# Mutating a minibinder against an EcoO109IR domain protein

The target is a bacterial type II restriction endonuclease EcoO109IR domain-containing protein.

Target sequence: MITLETKQIILEKLDHWVKFTLAKNHKSNTQKCGRLKTFKINPLLLPYLTYYLTGNLKPESIAKALIYPRVLSTSITTTFGTGLQKFITDTLVEICGGSGIQGIDIEFIDQTDGKKRYCQVKLGPNTINKDDVKTIKDHFQSAKNISRTNNIGIIHENLVVGIIYGEENEKNANLKKVEQEYEVYIGQDFWYRLTGDPKFYKKMILTISEASKNINMKRTVEKTIKSLALEIDEKKLFAV

Starting binder: SEKDMRLFLKLMNLNDALQVLMKENGGKPTVKEADELIAKAKELKKKTKSKMLRMMFLAFIVSVVQDSKGIPKGFN

This is the structural model for those sequences.
């Protein structure tokens, strides 16, 4: 059972992770975009996208067209997602004690029904590909085999997938294939079952939102754009 | 805001979907797959007034176009 103090510690650690770890990693990745070598340029598509985004082909505008998709989409979503999964999984293992069963990330008492759950933890509703469906099912079958051999008493209904973020309507076809055989708890439902607090997922979202307000990337992005624009100008890339 | 953070998580979900499609298709989404992602991104973009988040959705749309096997119809 996760205590009120432990729930608060999770939120405090999450706030700290956003403010210091996520921010540091994103800043570092953004700064790498100050060089043309960071980019694989499509010489036909880039002028089109530059016009679409900025209305001109000035070196600064070309730099923005390269940097904004990288920094504002690919880099931040990948850095956040990978980091969040590791942070949450490590934190839950520390709190729940982890599982001694291979392929099971955590064990917890479901606060909505009092049942023990053996849980594989996944990041989001679209992080599971076709091969992952088989792997998830194989891990659960192995857990049942180990339970039988060692008289642990795991029943099929104890084996669940927990999805850190998302909404029920975002479950994809692969995740629904898993759900045909094993229960899948996503976002609010997962955190409610884990913590007993139906608002804990919302508290996490608010914590991240508030912590993110203390991250100021404007100067870093501006300096990076200017650095890249200078190289673009020096090399006469798409000179107009 | 809570609404904008939930929309950011939806953006992250779209990027996750793109990455899975790229793995399954050997590095590029099909034009049809790209059209679906772009349509979803456009609908989500309409739900926020945040200039930063709107730019992030636009950045996602641009990245999908760069990664697709052709120019998706939904790009404009």
């Amino acid at each position: 059972m996760i205590t009120l103090e432990t729930k608060q510690i999770i939120l405090e650690k999450l706030d700290h992770w956003v403010k210091f770890t996520l921010a540091k990693n994103h800043k570092s990745n953004t700064q790498k975009c100050g060089r043309l070598k960071t980019f694989k340029i499509n010489p036909l598509l880039l002028p089109y996208l530059t016009y679409y985004l900025t209305g001109n082909l000035k070196p600064e505008s070309i730099a923005k067209a390269l940097i904004y998709p990288r920094v504002l989409s690919t880099s931040i979503t990948t850095t956040f997602g990978t980091g969040l999964q590791k942070f949450i999984t490590d934190t839950l293992v520390e709190i729940c004690g982890g599982s001694g069963i291979q392929g099971i990330d955590i064990e917890f008492i479901d606060q909505t029904d009092g049942k023990k759950r053996y849980c594989q933890v996944k990041l989001g509703p679209n992080t599971i590909n076709k091969d992952d469906v088989k792997t998830i099912k194989d891990h659960f079958q192995s857990a049942k085999n180990i339970s039988r051999t060692n008289n642990i008493g795991i029943i099929h209904e104890n084996l669940v997938v927990g999805i850190i973020y998302g909404e029920e309507n975002e479950k994809n076809a692969n995740l629904k294939k898993v759900e045909q055989e094993y229960e899948v708890y996503i976002g609010q439902d997962f955190w409610y079952r884990l913590t007993g607090d139906p608002k804990f997922y919302k508290k996490m979202i608010l914590t991240i939102s508030e912590a993110s307000k203390n991250i100021n990337m404007k100067r870093t992005v501006e300096k990076t754009i200017k650095s890249l624009a200078l190289e673009i100008d020096e090399k006469k890339l798409f000179a107009v | 805001s809570e609404k904008d953070m939930r929309l950011f998580l939806k953006l992250m979900n779209l990027n996750d979907a793109l990455q899975v499609l790229m793995k399954e298709n050997g590095g590029k989404p099909t034009v049809k797959e790209a059209d679906e992602l772009i349509a979803k991104a456009k609908e989500l973009k309409k739900k926020t007034k945040s200039k930063m988040l709107r730019m992030m959705f636009l950045a996602f749309i641009v990245s999908v176009v760069q990664d697709s096997k052709g120019i998706p119809k939904g790009f404009n």

All structures and binding effects reported here come from computation rather than experiment.

## 1. R6->A, M12->F, L58->K

In the binder's first helix, R6 contacts target I205 and M12 contacts target T77, F80 and Y165; in its third, L58 meets target L53. Predicted affinity falls sharply relative to the starting parent. F12 keeps the same partners and K58 adds target Y52, but A6 loses contact, and binder S1 and E2 loosen. A weakened N-terminal anchor may be responsible.

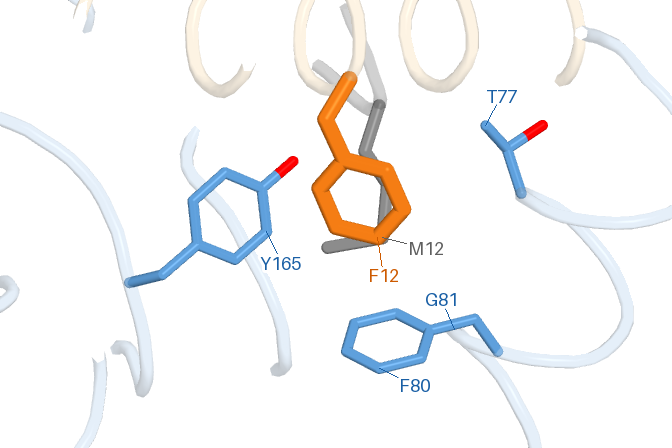
M12->F beside target T77, F80 and Y165, with the old side chain gray, the new one orange and target residues blue. Throughout, dashed lines are the polar contacts of just the one model drawn; the description keeps to bonds found in a majority of the models.

## 2. A17->H, M56->V, Q66->V

Binder A17 touches target N126, while third-helix M56 meets target L72 and Q66 meets L45 and L49. These mutations weaken predicted binding. H17 and V56 keep their partners, but V66 and the binder's V62 both lose target L49, suggesting poorer hydrophobic packing.

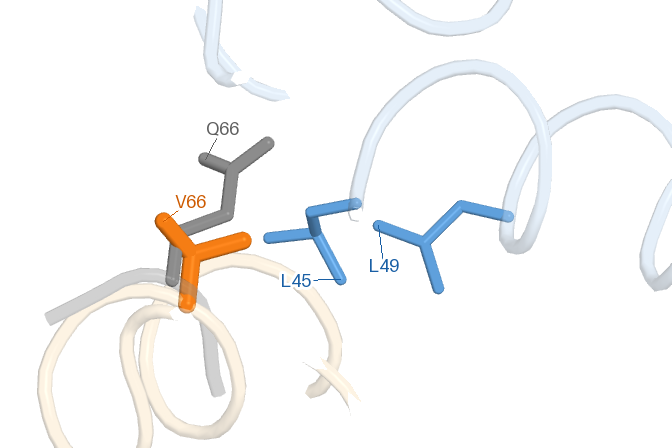
Q66->V with target L45 and L49.

## 3. A59->H, S63->A

In the binder's third helix, A59 contacts target L72 and S63 grazes target S73 and T74. The result is likely better binding, and this variant becomes the parent. H59 spans target Y68, P69 and L72, while A63 remains marginal. The ring plausibly fills space that alanine leaves empty. Binder N15 and Q66 also gain hydrogen bonds, to target T78 and the A65 backbone respectively.

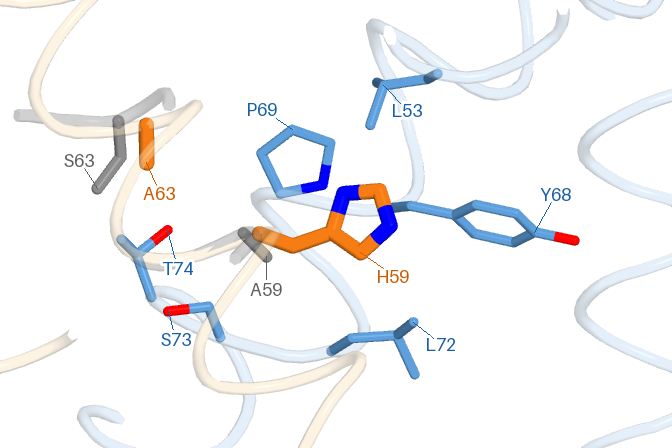
A59->H and S63->A near target Y68, P69, L72, S73 and T74.

## 4. L9->H, M55->Q

Binder L9 sits between target Y165 and I205, and M55 rests on target L72. The variant underperforms the parent by a wide predicted margin. H9 trades I205 for target G166, Q55 makes no lasting contact, and binder R6 also loses I205. Polar side chains probably suit these hydrophobic surfaces poorly.

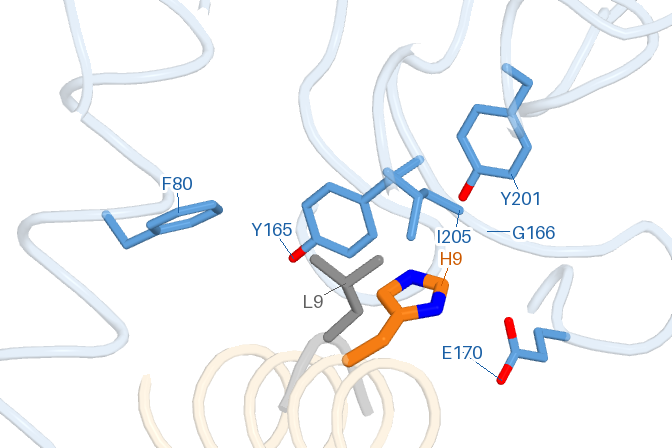
L9->H among target Y165, G166 and I205.

## 5. M55->V, M56->F

Both binder methionines lie against target L72. The computed effect on binding is detrimental. F56 keeps the contact, whereas V55 hardly reaches it, so position 55 may need a longer nonpolar side chain.

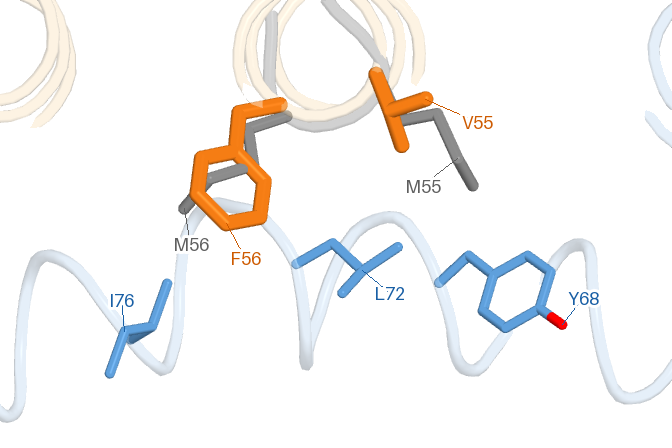
M55->V and M56->F near target Y68, L72 and I76.

## 6. M12->L, E24->Y

Binder M12 contacts target T77, F80 and Y165; E24, farther along the helix, brushes target N129 and K130. No effect on affinity is expected, and the parent stays. L12 preserves the nonpolar packing and adds target G81. Y24 hydrogen-bonds to target N129, D131 and the K130 backbone, but such bonds may merely replace those to water.

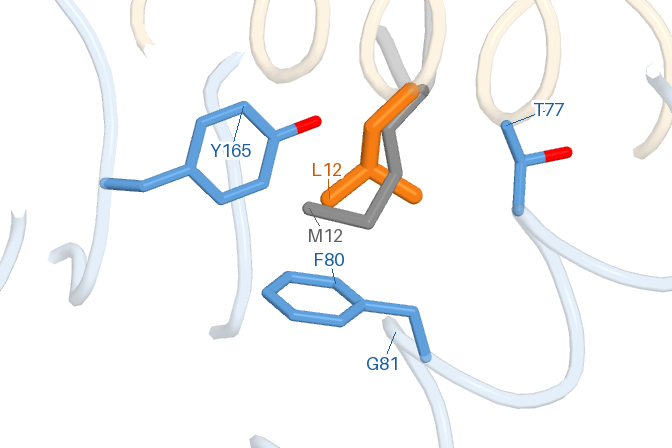
M12->L with target T77, F80, G81 and Y165.

## 7. E2->Q, F75->L

Binder E2 touches target L206 and forms a salt bridge with K202; F75, in the C-terminal loop, covers target Y48, L49 and Y52. Predicted affinity stays level, and neither mutation is kept. Q2 retains the packing without the salt bridge, while L75 loses L49 but gains a backbone hydrogen bond to Y52. The changes may be minor or may cancel.

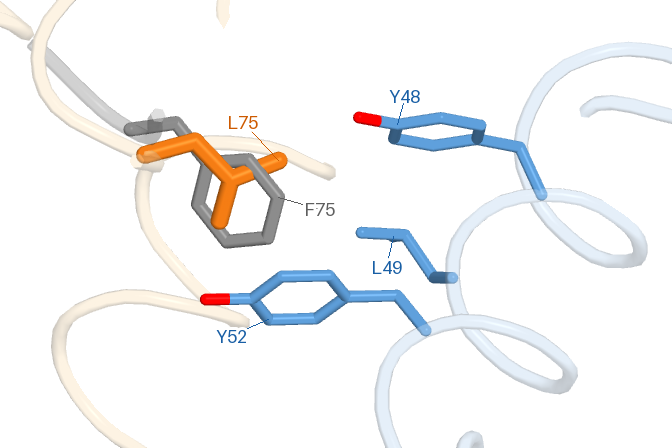
F75->L with target Y48, L49 and Y52.

## 8. N15->Y, V20->A

In the binder's first helix, N15 hydrogen-bonds to target T77 and T78, and V20 touches target N129. The pair greatly weakens modelled binding. Y15 bonds instead to target S73 and the T74 backbone, and A20 loses contact. A compact amide probably fits the threonine hydroxyls better than a bulky ring, though the shortened position 20 could matter too.

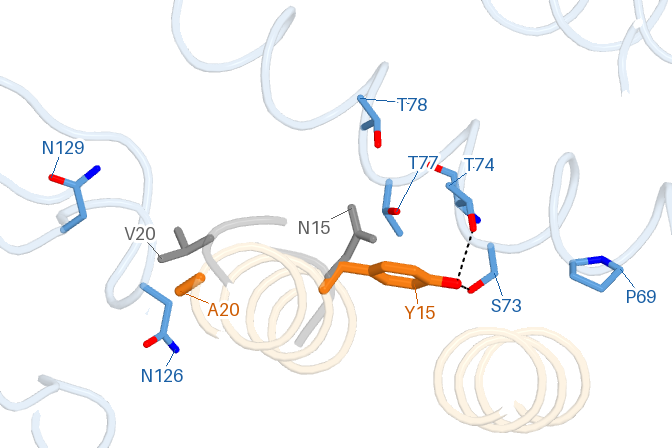
N15->Y and V20->A with target S73, T74, T77, T78 and N129.

## 9. F8->L, A63->L

Binder F8 lies against target T77 and F80, while A63 only skims target P69 and T74. Much worse binding is predicted. L8 has no persistent partner, and L63 remains marginal despite its size. Losing aromatic packing against F80 is a plausible cause.

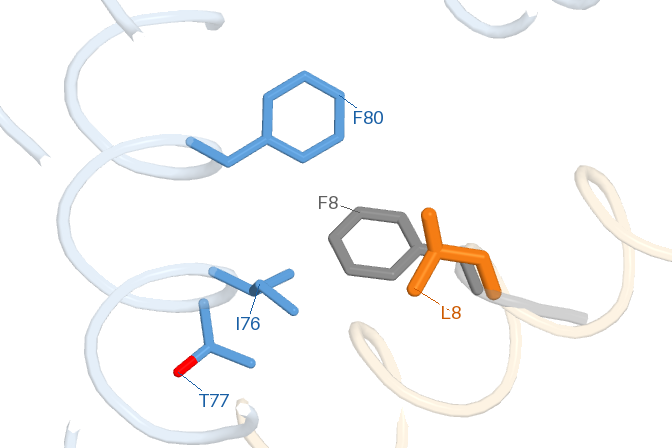
F8->L with target I76, T77 and F80.

## 10. R6->A, D16->Q

Binder R6 touches target I205; D16 contacts target N126 and T127 and hydrogen-bonds to Y165. This set falls far below the parent in predicted binding. A6 again loses contact. Q16 bonds to T127 and Y165, but binder N13 loses backbone-mediated bonds to N126 and Y165. The longer side chain may disturb this network, although R6->A appears in both this large decline and the first.

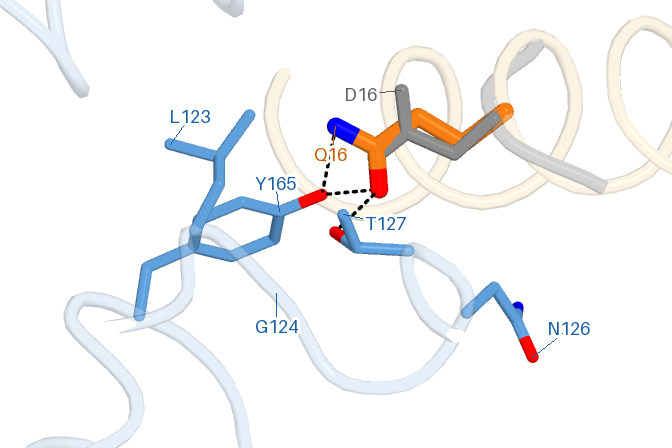
D16->Q with target N126, T127 and Y165.

## 11. L58->K, H59->A

Binder L58 now only grazes target L53, while H59 spans target Y68, P69 and L72. The modelled effect is unfavorable. K58 reaches target Y52 and L53, but A59 retains only Y68. This supports a contribution from the histidine ring, without excluding a penalty for placing charge near L53.

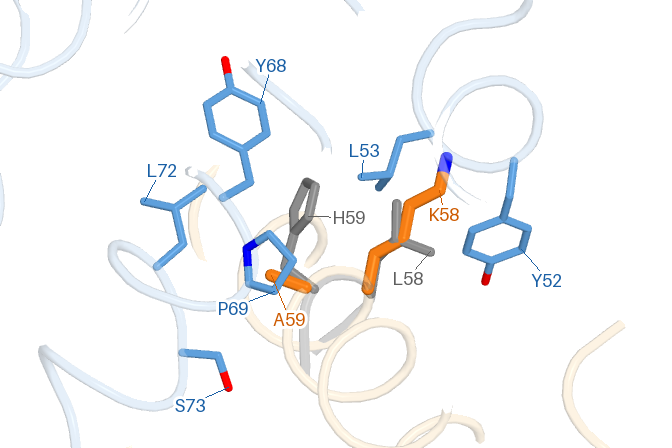
L58->K and H59->A with target Y52, L53, Y68, P69 and L72.

## 12. D35->Q, F75->W

D35, in the binder's second helix, has no regular target partner; F75 covers target Y48, L49 and Y52. The expected effect on affinity is beneficial, and both mutations enter the parent. Q35 stays off the interface, while W75 keeps all three contacts and hydrogen-bonds to Y48. Binder I71 and N76 also engage, so the larger ring may seat the loop more firmly.

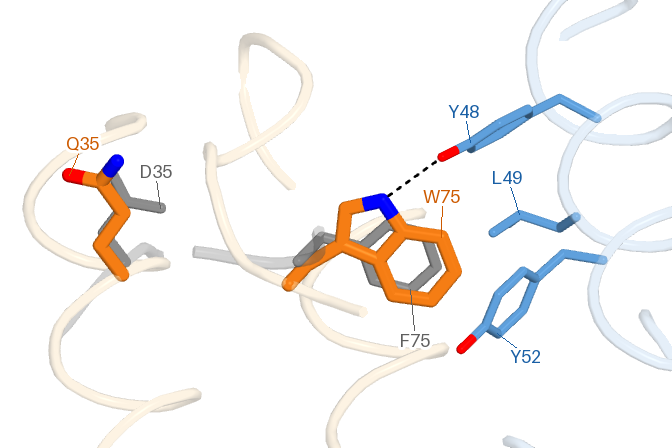
F75->W and D35->Q, with target Y48, L49 and Y52.

## 13. L21->Y, Q66->I, D67->N

Binder Q66 contacts target L45 and L49 and hydrogen-bonds to the A65 backbone; binder L21 and D67 lack stable target contacts. Predicted affinity rises, and all three mutations carry forward. I66 gives up the hydrogen bond and nestles against target L49 and P69, which the shorter V66 did not do. Better nonpolar packing is a likely explanation, though Y21 and N67, still without contacts, could act indirectly.

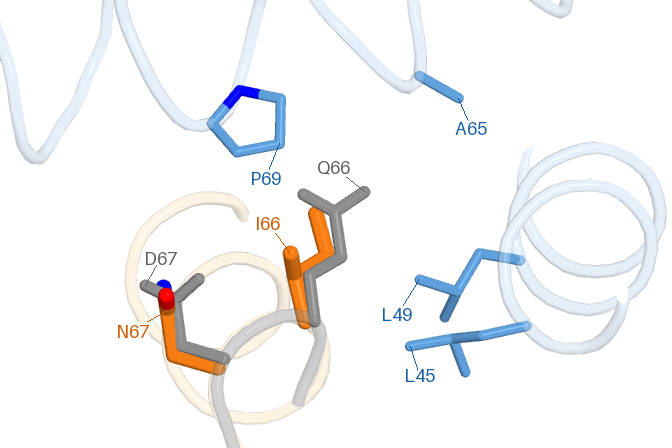
Q66->I and D67->N near target L45, L49, A65 and P69.

## 14. V20->M, V62->M

Binder V20 touches target T127 and N129, and V62 touches target L53 and P69. The mutations weaken predicted binding. M20 trades T127 for target N126, which binder N13 no longer packs against, and M62 adds target L49. The contacts offer no clear explanation, though longer side chains may crowd these sites.

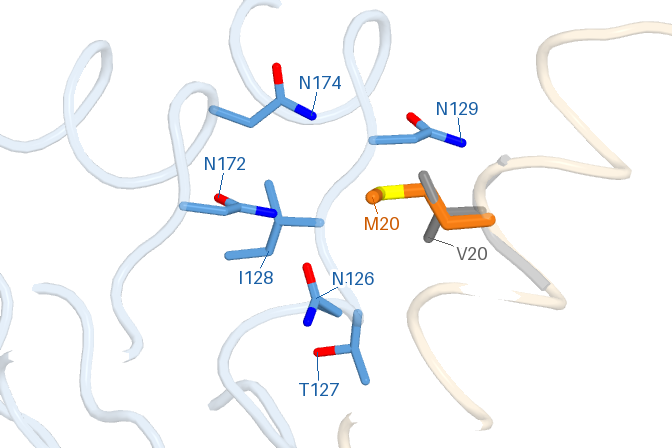
V20->M with target N126, T127 and N129.

## 15. L11->K, V62->F

Binder L11 rests on target T77, and V62 sits between target L53 and P69. Binding is likely far worse. The complex cannot be modelled reliably, so the new contacts are unknown. Either a partly buried charge at 11 or excess bulk at 62 could be responsible.

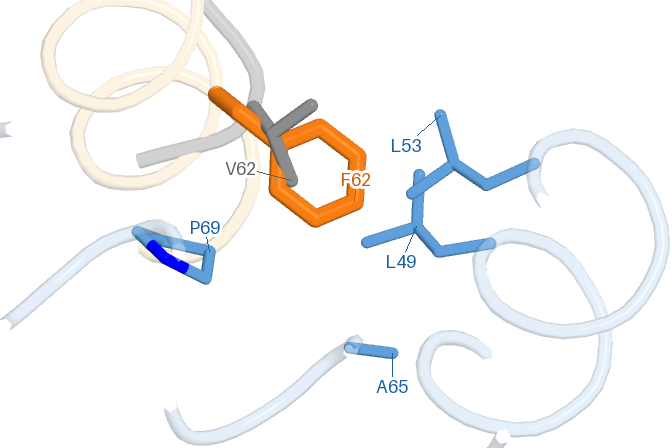
V62->F overlaid on the parent's pose, with target L49, L53, A65 and P69.

## 16. S1->Y, N76->Y

At the binder's termini, the S1 backbone hydrogen-bonds to target S209 and N76 touches target Y52. The variant is predicted to underperform the parent. Both tyrosines keep these interactions and add none, so the contacts leave the decline unexplained.

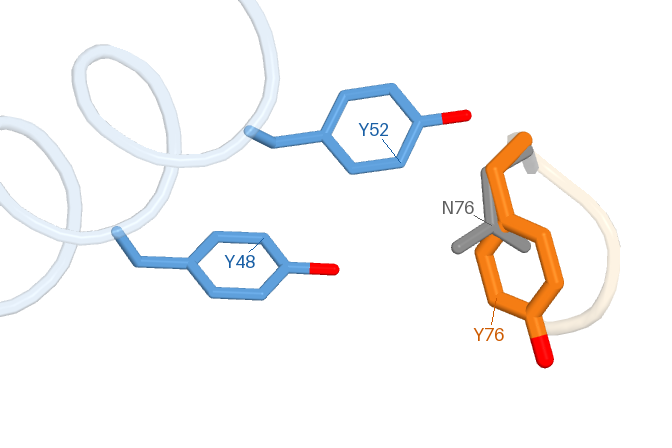
N76->Y with target Y48 and Y52.

## 17. F8->Y, V65->F

Binder F8 contacts target I76, T77 and F80, while third-helix V65 contacts target L45 and L49. The computed effect is strongly detrimental. F65 adds target Y48. Y8 loses I76 and hydrogen-bonds to T77, while binder L11 loses its contact and N15 its hydrogen bond to that threonine. The added hydroxyl may disrupt packing there, although bulk at 65 could also contribute.

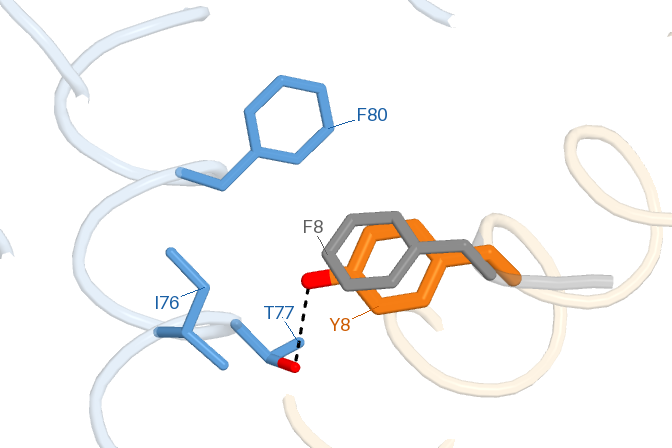
F8->Y with target I76, T77 and F80.

## 18. M5->H, W75->D

Binder M5 lies among target F80, I205, I208 and S209, and W75 covers target Y48, L49 and Y52. A large loss of affinity is expected. H5 loses F80 and D75 disengages, probably because polar replacements cannot sustain hydrophobic packing at either end of the binder.

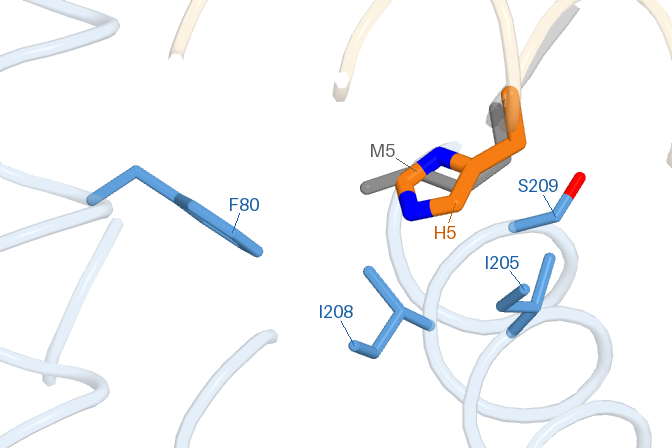
M5->H with target F80, I205, I208 and S209.

## Final design and target preferences

Variant 13 is the best overall, with a confidently modelled interface and much stronger predicted binding than the start. It carries L21->Y, D35->Q, A59->H, S63->A, Q66->I, D67->N and F75->W.

Final binder: SEKDMRLFLKLMNLNDALQVYMKENGGKPTVKEAQELIAKAKELKKKTKSKMLRMMFLHFIVAVVINSKGIPKGWN

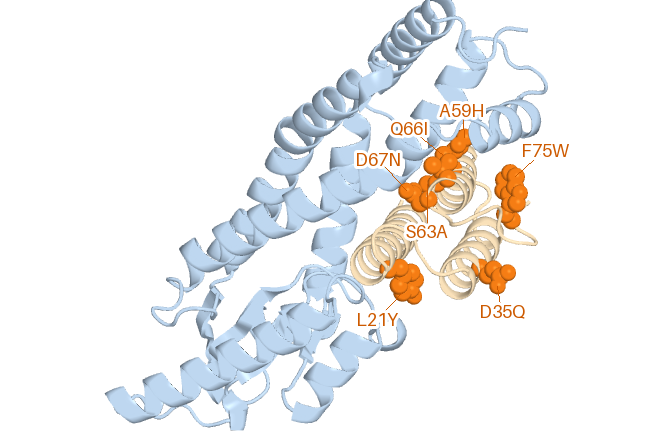
The final complex, with the target pale blue, the binder pale orange and side chains differing from the start as orange spheres.

Because mutations come in groups, preferences at single positions are inferences. In the binder's first helix, the predictions favor nonpolar M5, F8, L9, L11 and methionine or leucine at 12, facing target T77, F80, Y165 and I205, with R6 also reaching I205. They favor compact polar N13, N15 and D16 for hydrogen bonds to target T77, T78, N126 and Y165.

In the binder's third helix, they favor a long nonpolar side chain at 55 and histidine at 59 against target L72, valines at 62 and 65, and isoleucine at 66 against target L49 and P69. Binder position 75 does best with tryptophan over target Y48, L49 and Y52.

The predictions argue against polar or charged residues at binder positions 5, 9, 11, 55 and 75, truncating R6, replacing F8, and adding bulk at 15, 62 or 65.